# Tuning a minibinder against a Helicobacter TolC family protein

The target, a TolC family protein from Helicobacter typhlonius: GGDKPFNTGHRYRGHGARWSLLSPNGRIQKYQASKIASLEAQYALTQAQKDLKTLCEKTYNEVLSYKTQYFSLSSSIELASENLKLRKSAFVQGLSTSTEVSDAQNALSLAIIERQSVAYNYVIALSRLFALSDEIERFYGFFNKVGEME

The starting binder, 69 residues long: MKLKELLENSEESKDEYIEENEKLVKLYLENGDLDDPEVKKQEKKTNKYKEKHKEDTEKVFEAFDKLFS

Here is the predicted structure of the unmutated complex.
Amino acid sequence: GGDKPFNTGHRYRGHGARWSLLSPNGRIQKYQASKIASLEAQYALTQAQKDLKTLCEKTYNEVLSYKTQYFSLSSSIELASENLKLRKSAFVQGLSTSTEVSDAQNALSLAIIERQSVAYNYVIALSRLFALSDEIERFYGFFNKVGEME
Amino acid sequence: MKLKELLENSEESKDEYIEENEKLVKLYLENGDLDDPEVKKQEKKTNKYKEKHKEDTEKVFEAFDKLFS
């Protein structure tokens, strides 16, 4: 992303001056506490933005990973299908058993089930990525509005 | 067709394929003759459901590819 973390605003370090502690009725202490709370809110905003960006990047990588897994599992299904074909041929020749044919049929079924699980996860991850994109836009809009009020 | 419906169709056709696969496995184990008409009939049915499920799943990915692009 092009946006570095917002300048978090350094907590001001006084030179050891006790001006705020010597205030006659605590007005300087209340002002400084209000300013500290404002800086803490700004820091929390910056951290939330960073966290959302990180989560979006993580989710995008998950989408890419599931897409890659889908194509890899398609290759596994092809191999399981070829193995089933070989087991049926061997059975006709008396070189394998009905249990071996049954096992090969189930292996093909399991590969199909695994691919469906990946397809489901891909859909979920992509849907989450779109939702995160909407949330990021709303998040920036809300905090930009708050910043304008100040 | 909404993506949620496509997902549900894909999940339903997976379950249907699994059910037919279980019938086929039983026939393989109970009938040692792969040329038996009953075995061949079930093989054809199970493969038909396999292809239906493949089509349902491809529709899911096609719908998402349109959204992603």
């Amino acid at each position: 992303g092009g946006d570095k973390p917002f300048n978090t605003g350094h907590r001001y370090r006084g030179h050891g001056a006790r001006w705020s502690l010597l205030s006659p009725n605590g007005r300087i202490q209340k002002y400084q506490a209000s300013k500290i709370a404002s800086l803490e809110a700004q820091y929390a905003l910056t951290q939330a933005q960073k966290d959302l960006k990180t989560l979006c990047e993580k989710t995008y990588n998950e989408v890419l990973s599931y897409k890659t897994q889908y194509f890899s599992l398609s290759s596994s299904i092809e191999l399981a299908s070829e193995n089933l074909k070989l087991r049926k041929s061997a059975f006709v020749q008396g070189l394998s058993t009905s249990t071996e044919v049954s096992d090969a049929q189930n292996a093909l079924s399991l590969a199909i089930i695994e691919r469906q699980s990946v397809a489901y996860n891909y859909v979920i991850a992509l849907s989450r990525l779109f939702a995160l994109s909407d949330e990021i836009e709303r998040f920036y809009g809300f905090f930009n509005k708050v910043g304008e009020m100040e | 067709m909404k993506l949620k419906e496509l997902l549900e169709n894909s999940e339903e056709s997976k379950d249907e394929y699994i059910e037919e696969n279980e019938k086929l496995v039983k026939l393989y184990l109970e009938n040692g003759d792969l040329d038996d008409p009953e075995v061949k009939k079930q093989e054809k049915k199970t493969n038909k459901y396999k292809e239906k499920h493949k089509e349902d799943t491809e529709k899911v990915f096609e719908a998402f590819d349109k959204l992603f692009s």

The binder lays two helices and their connecting loop against a helical face of the target. This site mixes nonpolar side chains (Phe91, Ile112, Ile113, Leu126) with polar ones (Lys88, Gln105, Asn106, Gln116). Every structure and every effect on binding described here is computed rather than measured.

Each mutant is built on the template, the best design so far, which is initially the starting binder. Mutations always refer to binder positions.

## 1. Y17E+L34F+F68L

Tyr17 packs against target Ser109 and Ile112, loop residue Leu34 against target Lys88 and Phe91, and Phe68 against target Tyr60 and Leu126. Prediction places this mutant below the template. No reliable pose emerges. Putting a charge beside Ile112 may be costly, but the three effects cannot be separated.

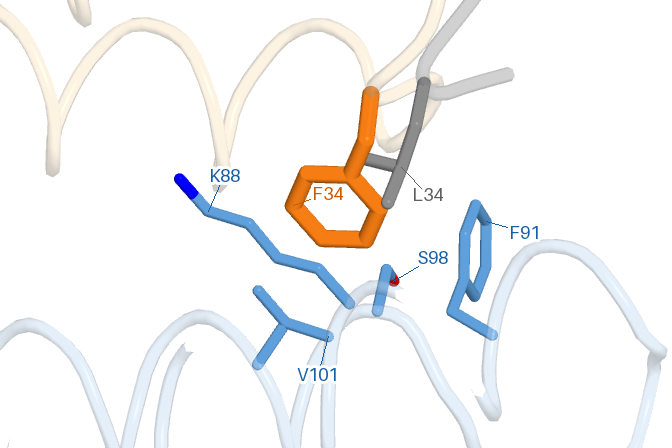
L34F near target Lys88 and Phe91, with the old side chain gray, the new one orange and target residues blue. In every panel, a dashed line is a polar contact in that particular model; the text follows the consensus of the predictions, so the two can differ.

## 2. L34W+H53T+E58Y

Leu34 rests on target Lys88 and Phe91, His53 meets target Gln116, and Glu58 grazes target Tyr70. With these mutations, the binder is expected to underperform the template. Its placement is uncertain. Tryptophan might crowd the loop's contact, while threonine might fall short of Gln116.

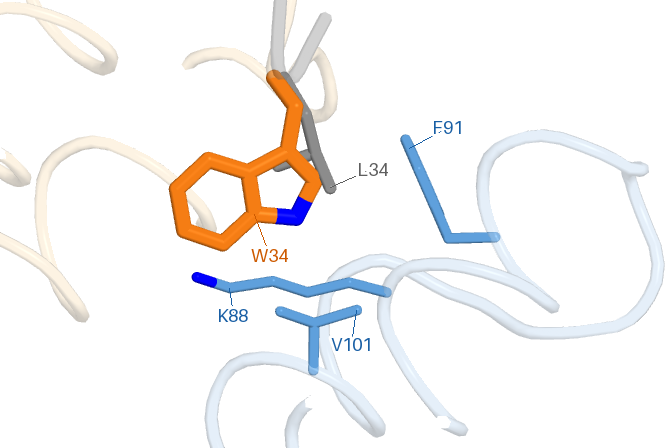
L34W overlaid on the template's pose, near target Lys88, Phe91 and Val101.

## 3. E11V

Glu11, in the first helix, only brushes target Gln116. The computed result is weaker binding, with no dependable pose. So marginal a contact does not explain the loss, although valine is generally less at home in a helix than glutamate.

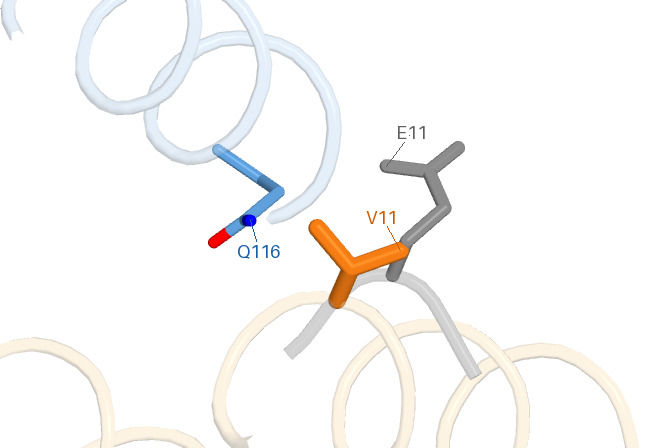
E11V beside target Gln116.

## 4. Y17L+L34I

Tyr17 covers target Ser109 and Ile112, and Leu34 leans on target Lys88 and Phe91. This mutant's modelled association is weaker than the template's, and its pose is unresolved. Both replacements are hydrophobic, so side-chain shape may matter at one or both positions.

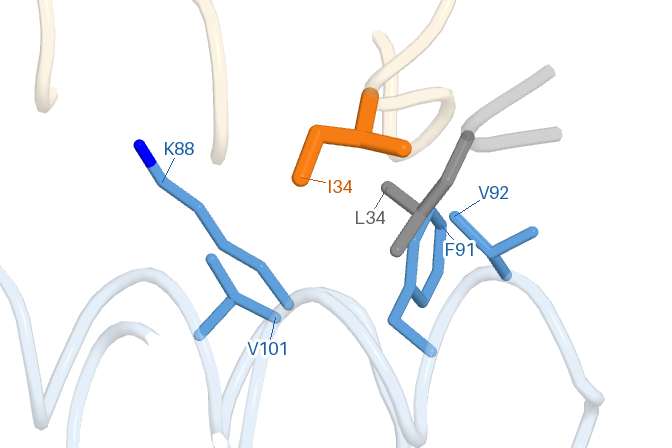
L34I near target Lys88, Phe91 and Val92.

## 5. I18M+N21S+H53S

Ile18 touches target Ile113, Asn21 hydrogen-bonds to target Gln105 and Asn106, and His53 lies against target Gln116. With these mutations, the complex is predicted to form less readily. The new contacts are uncertain, but the two serines may be too short to reach the old partners.

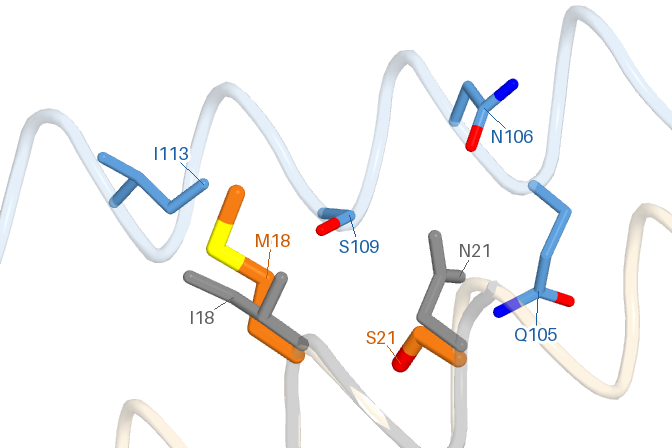
N21S and I18M overlaid on the template's pose, near target Gln105, Asn106 and Ile113.

## 6. E11Y+E43R

Glu11 skims target Gln116, while Glu43, in the second helix, forms a salt bridge with target Lys88. After these changes, the binder is expected to hold on more loosely. No trustworthy pose results. Arginine could repel Lys88, though the loss of Glu11 may also contribute.

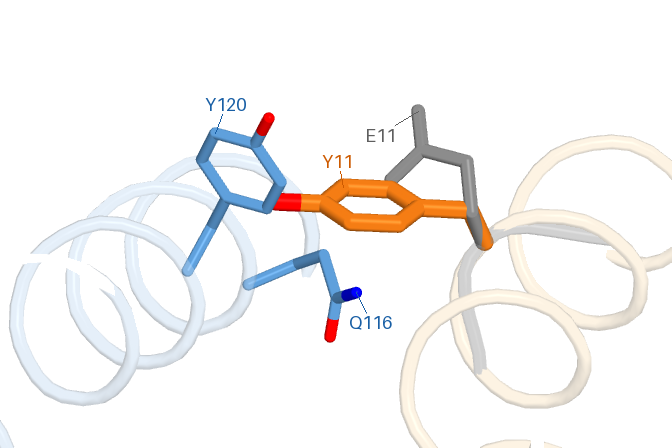
E11Y overlaid on the template's pose, near target Gln116 and Tyr120.

## 7. N21T

Asn21 hydrogen-bonds to target Gln105 and Asn106. Prediction puts N21T below the template, without a clear pose. This single mutation suggests that the asparagine amide matters: threonine, like the earlier serine, offers only a hydroxyl with less reach.

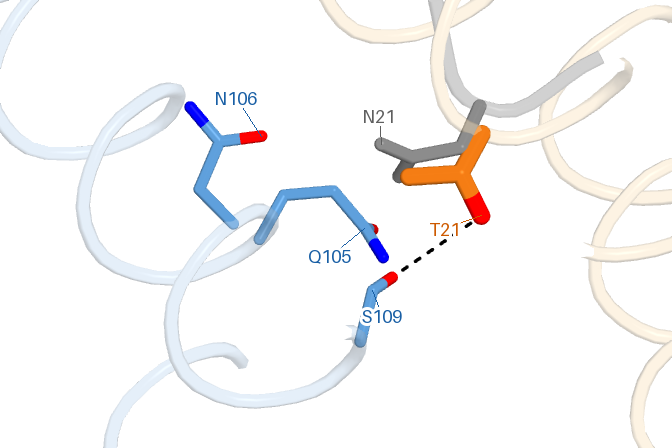
N21T near target Gln105, Asn106 and Ser109.

## 8. S10F+H53F

From different helices, Ser10 hydrogen-bonds to target Gln116 and His53 packs against it. With both mutations, the binder is predicted to outbind the template.

Phe10 lies against target Gln116 and Tyr120, and Phe53 against target Ile112, Ile113 and Gln116. The pose shifts: Tyr17 gains target Ile113 and Asn21 gains target Ser109, while Leu7, Lys14 and Phe64 each lose a contact. Burying more nonpolar surface probably outweighs the lost hydrogen bond, though neither ring can be credited alone. This mutant becomes the template.

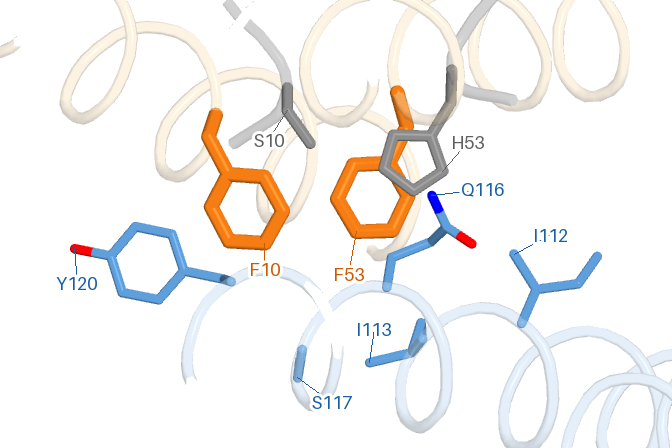
H53F and S10F near target Ile112, Ile113, Gln116 and Tyr120.

## 9. E19K+E58D

Neither Glu19 nor Glu58 has a lasting target contact in this template. Computed binding is essentially unaltered. The replacements also stay clear of the target, which probably explains why even a charge reversal is tolerated. Neither is kept.

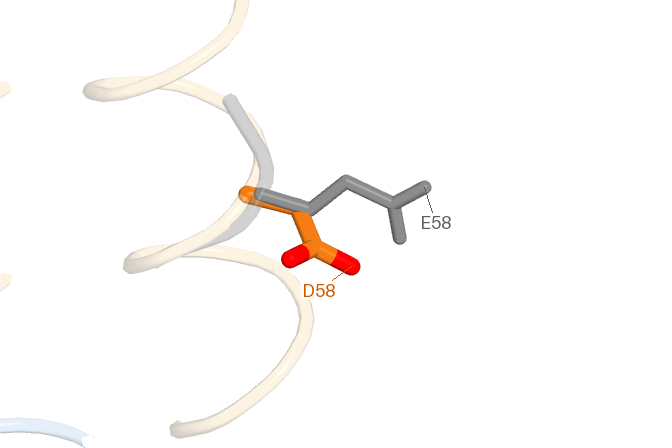
E58D, with no target residue close enough to draw.

## 10. L7M+E11D+E58D

Leu7 now packs on target Tyr120 and Ile124, Glu11 grazes target Tyr120, and Glu58 has no steady partner. This mutant's modelled association is stronger than the template's.

Met7 retains only Tyr120, and neither aspartate makes a steady contact. Phe53 loses target Ile112, and Thr57 loses its packing on target Gln116. These contacts do not explain the gain, but all three mutations are carried forward.

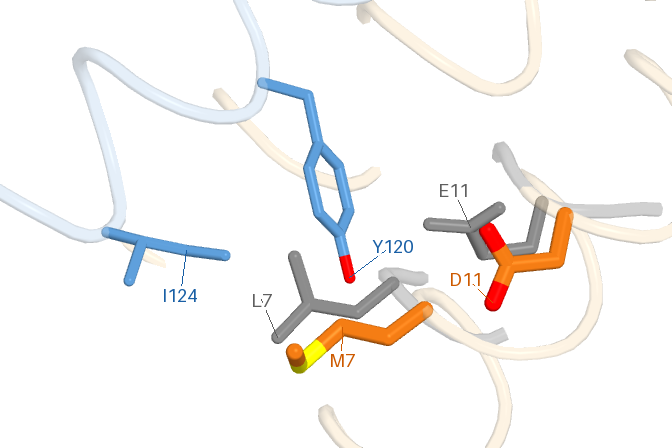
L7M and E11D near target Tyr120 and Ile124.

## 11. Y17W+I18T+F53M

All three positions touch target Ile113. Tyr17 also meets target Ser109 and Ile112, and Phe53 meets target Gln116. With these mutations, the complex is predicted to form less readily.

Trp17 keeps the same partners, but Thr18 and Met53 let go of Ile113. The pose shifts, drawing Met7 and Phe10 toward target Val123, and Lys14 also leaves Ile113. Uncovering that isoleucine is a plausible cost.

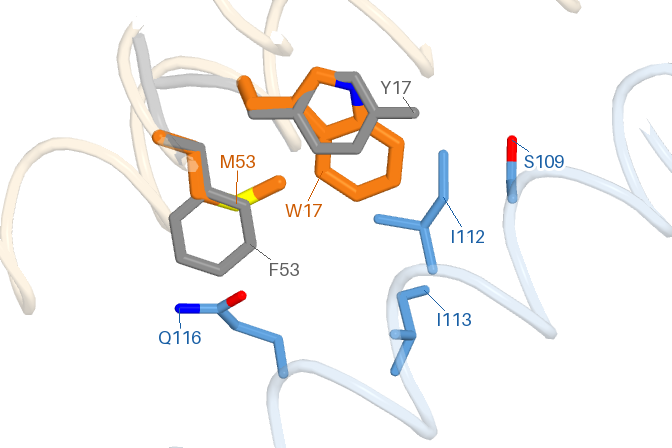
Y17W and F53M near target Ser109, Ile112, Ile113 and Gln116, with the template overlaid on the new pose.

## 12. K14F+L34Y+F61Y

Lys14 rests on target Ile113, Leu34 on target Lys88 and Phe91, and Phe61 on target Ala119 and Val123. After these changes, the binder is expected to hold on far more loosely. There is no credible pose. Added bulk, or a hydroxyl against the nonpolar partners of Phe61, might be responsible.

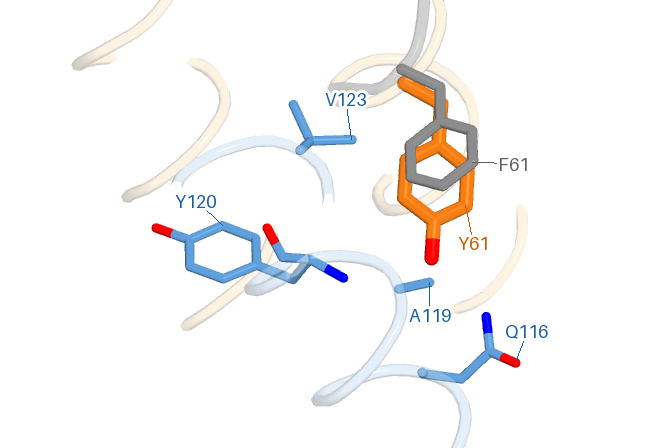
F61Y overlaid on the template's pose, near target Ala119 and Val123.

## 13. F10R+L34I

Phe10 packs against target Gln116 and Tyr120, and Leu34 against target Lys88 and Phe91. Prediction places this mutant far below the template, with its pose undetermined. Arginine probably replaces the ring's packing poorly, but L34I, also present in mutant 4, may share the blame.

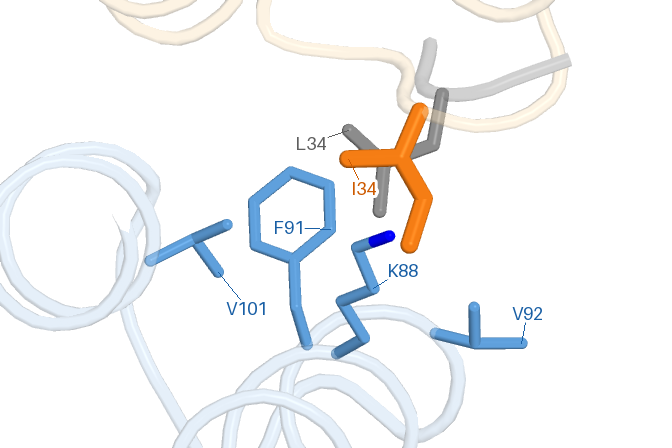
L34I near target Lys88, Phe91 and Val101.

## 14. D65T

Asp65, near the end of the second helix, has no persistent target contact. With D65T, the binder is predicted to outbind the template by a wide margin.

Thr65 hydrogen-bonds to target Tyr122, and Asp58 to target Tyr70. Phe53 regains target Ile112 and Thr57 regains target Gln116, while Lys14 and Tyr17 lose target Ile113 and Asn21 loses its bond to target Ser109. A neutral hydroxyl probably suits this aromatic, nonpolar patch better than a carboxylate, letting the helix settle. D65T joins the template.

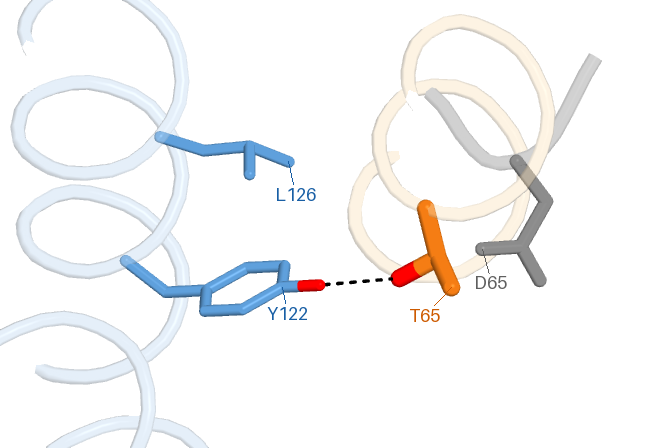
D65T near target Tyr122 and Leu126, with the previous template overlaid on the new pose.

## 15. K2S

Lys2 sits at the binder's N-terminus with no steady target contact. Computed binding is about the same. Ser2 is likewise unengaged, and a new hydrogen bond from Tyr28 to target Lys88 brings no evident benefit. The template stays.

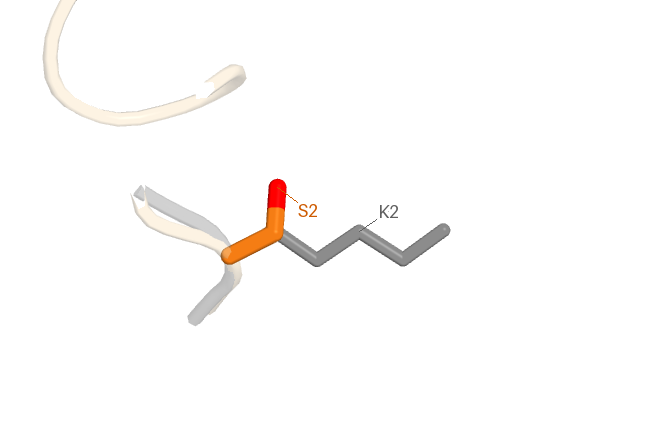
K2S, with no target residue near enough to show.

## 16. K54L+F64M

Lys54 lightly touches target Ile77, Ile112 and Arg115, and Phe64 packs on target Val123. This mutant's modelled association is about as strong as the template's.

Leu54 packs on Ile112 and makes a backbone hydrogen bond to Arg115, while Met64 spans target Tyr122, Val123 and Leu126. Contacts also appear elsewhere, including Asp11 with target Gln116. More contacts need not improve predicted binding, and neither mutation is kept.

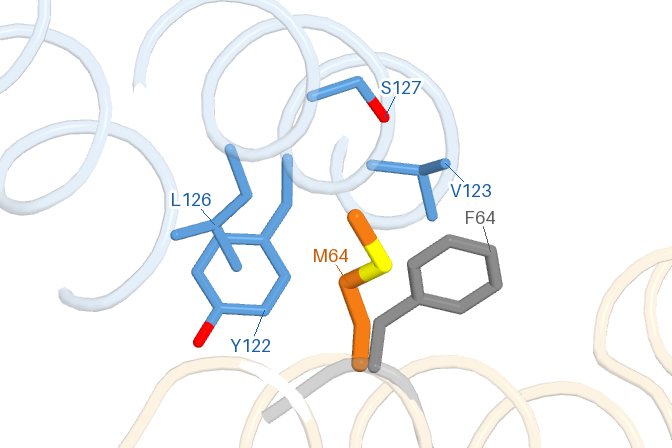
F64M near target Tyr122, Val123 and Leu126.

## The final design

The best design is mutant 14, which carries L7M+S10F+E11D+H53F+E58D+D65T. It is predicted to bind far better than the starting binder, with a confidently modelled interface.

Its sequence: MKLKELMENFDESKDEYIEENEKLVKLYLENGDLDDPEVKKQEKKTNKYKEKFKEDTDKVFEAFTKLFS

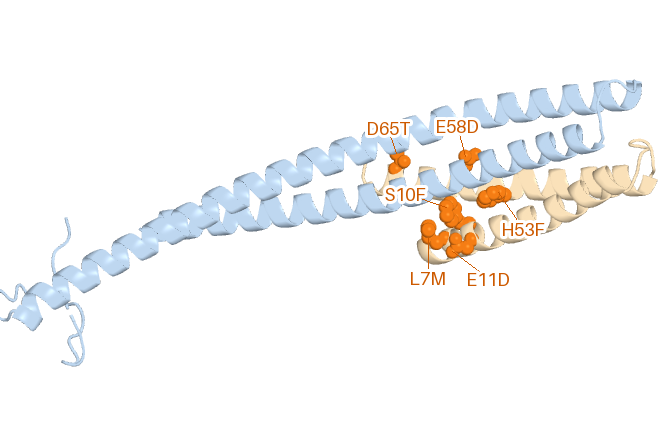
The final complex, with the target pale blue, the binder pale orange and the mutated side chains as orange spheres.

## What this target wants

The predictions favor nonpolar cover for target Ile112, Ile113 and Tyr120, supplied by binder Met7, Phe10, Tyr17, Ile18 and Phe53. Binder Phe61, Phe64 and Phe68 extend the packing across target Tyr70, Phe71, Tyr122, Val123, Leu126 and Phe130.

Among polar contacts, the best evidence supports threonine at binder position 65, facing target Tyr122, and asparagine at 21, facing target Gln105 and Asn106. Binder Glu43 and Asp58 complement target Lys88 and Arg115, though neither is tested alone.

The predictions disfavor aspartate at binder position 65, threonine at 21 and valine at 11. Replacing binder Leu34 or reversing the charge at 43 also looks risky, although those losses always come with other mutations.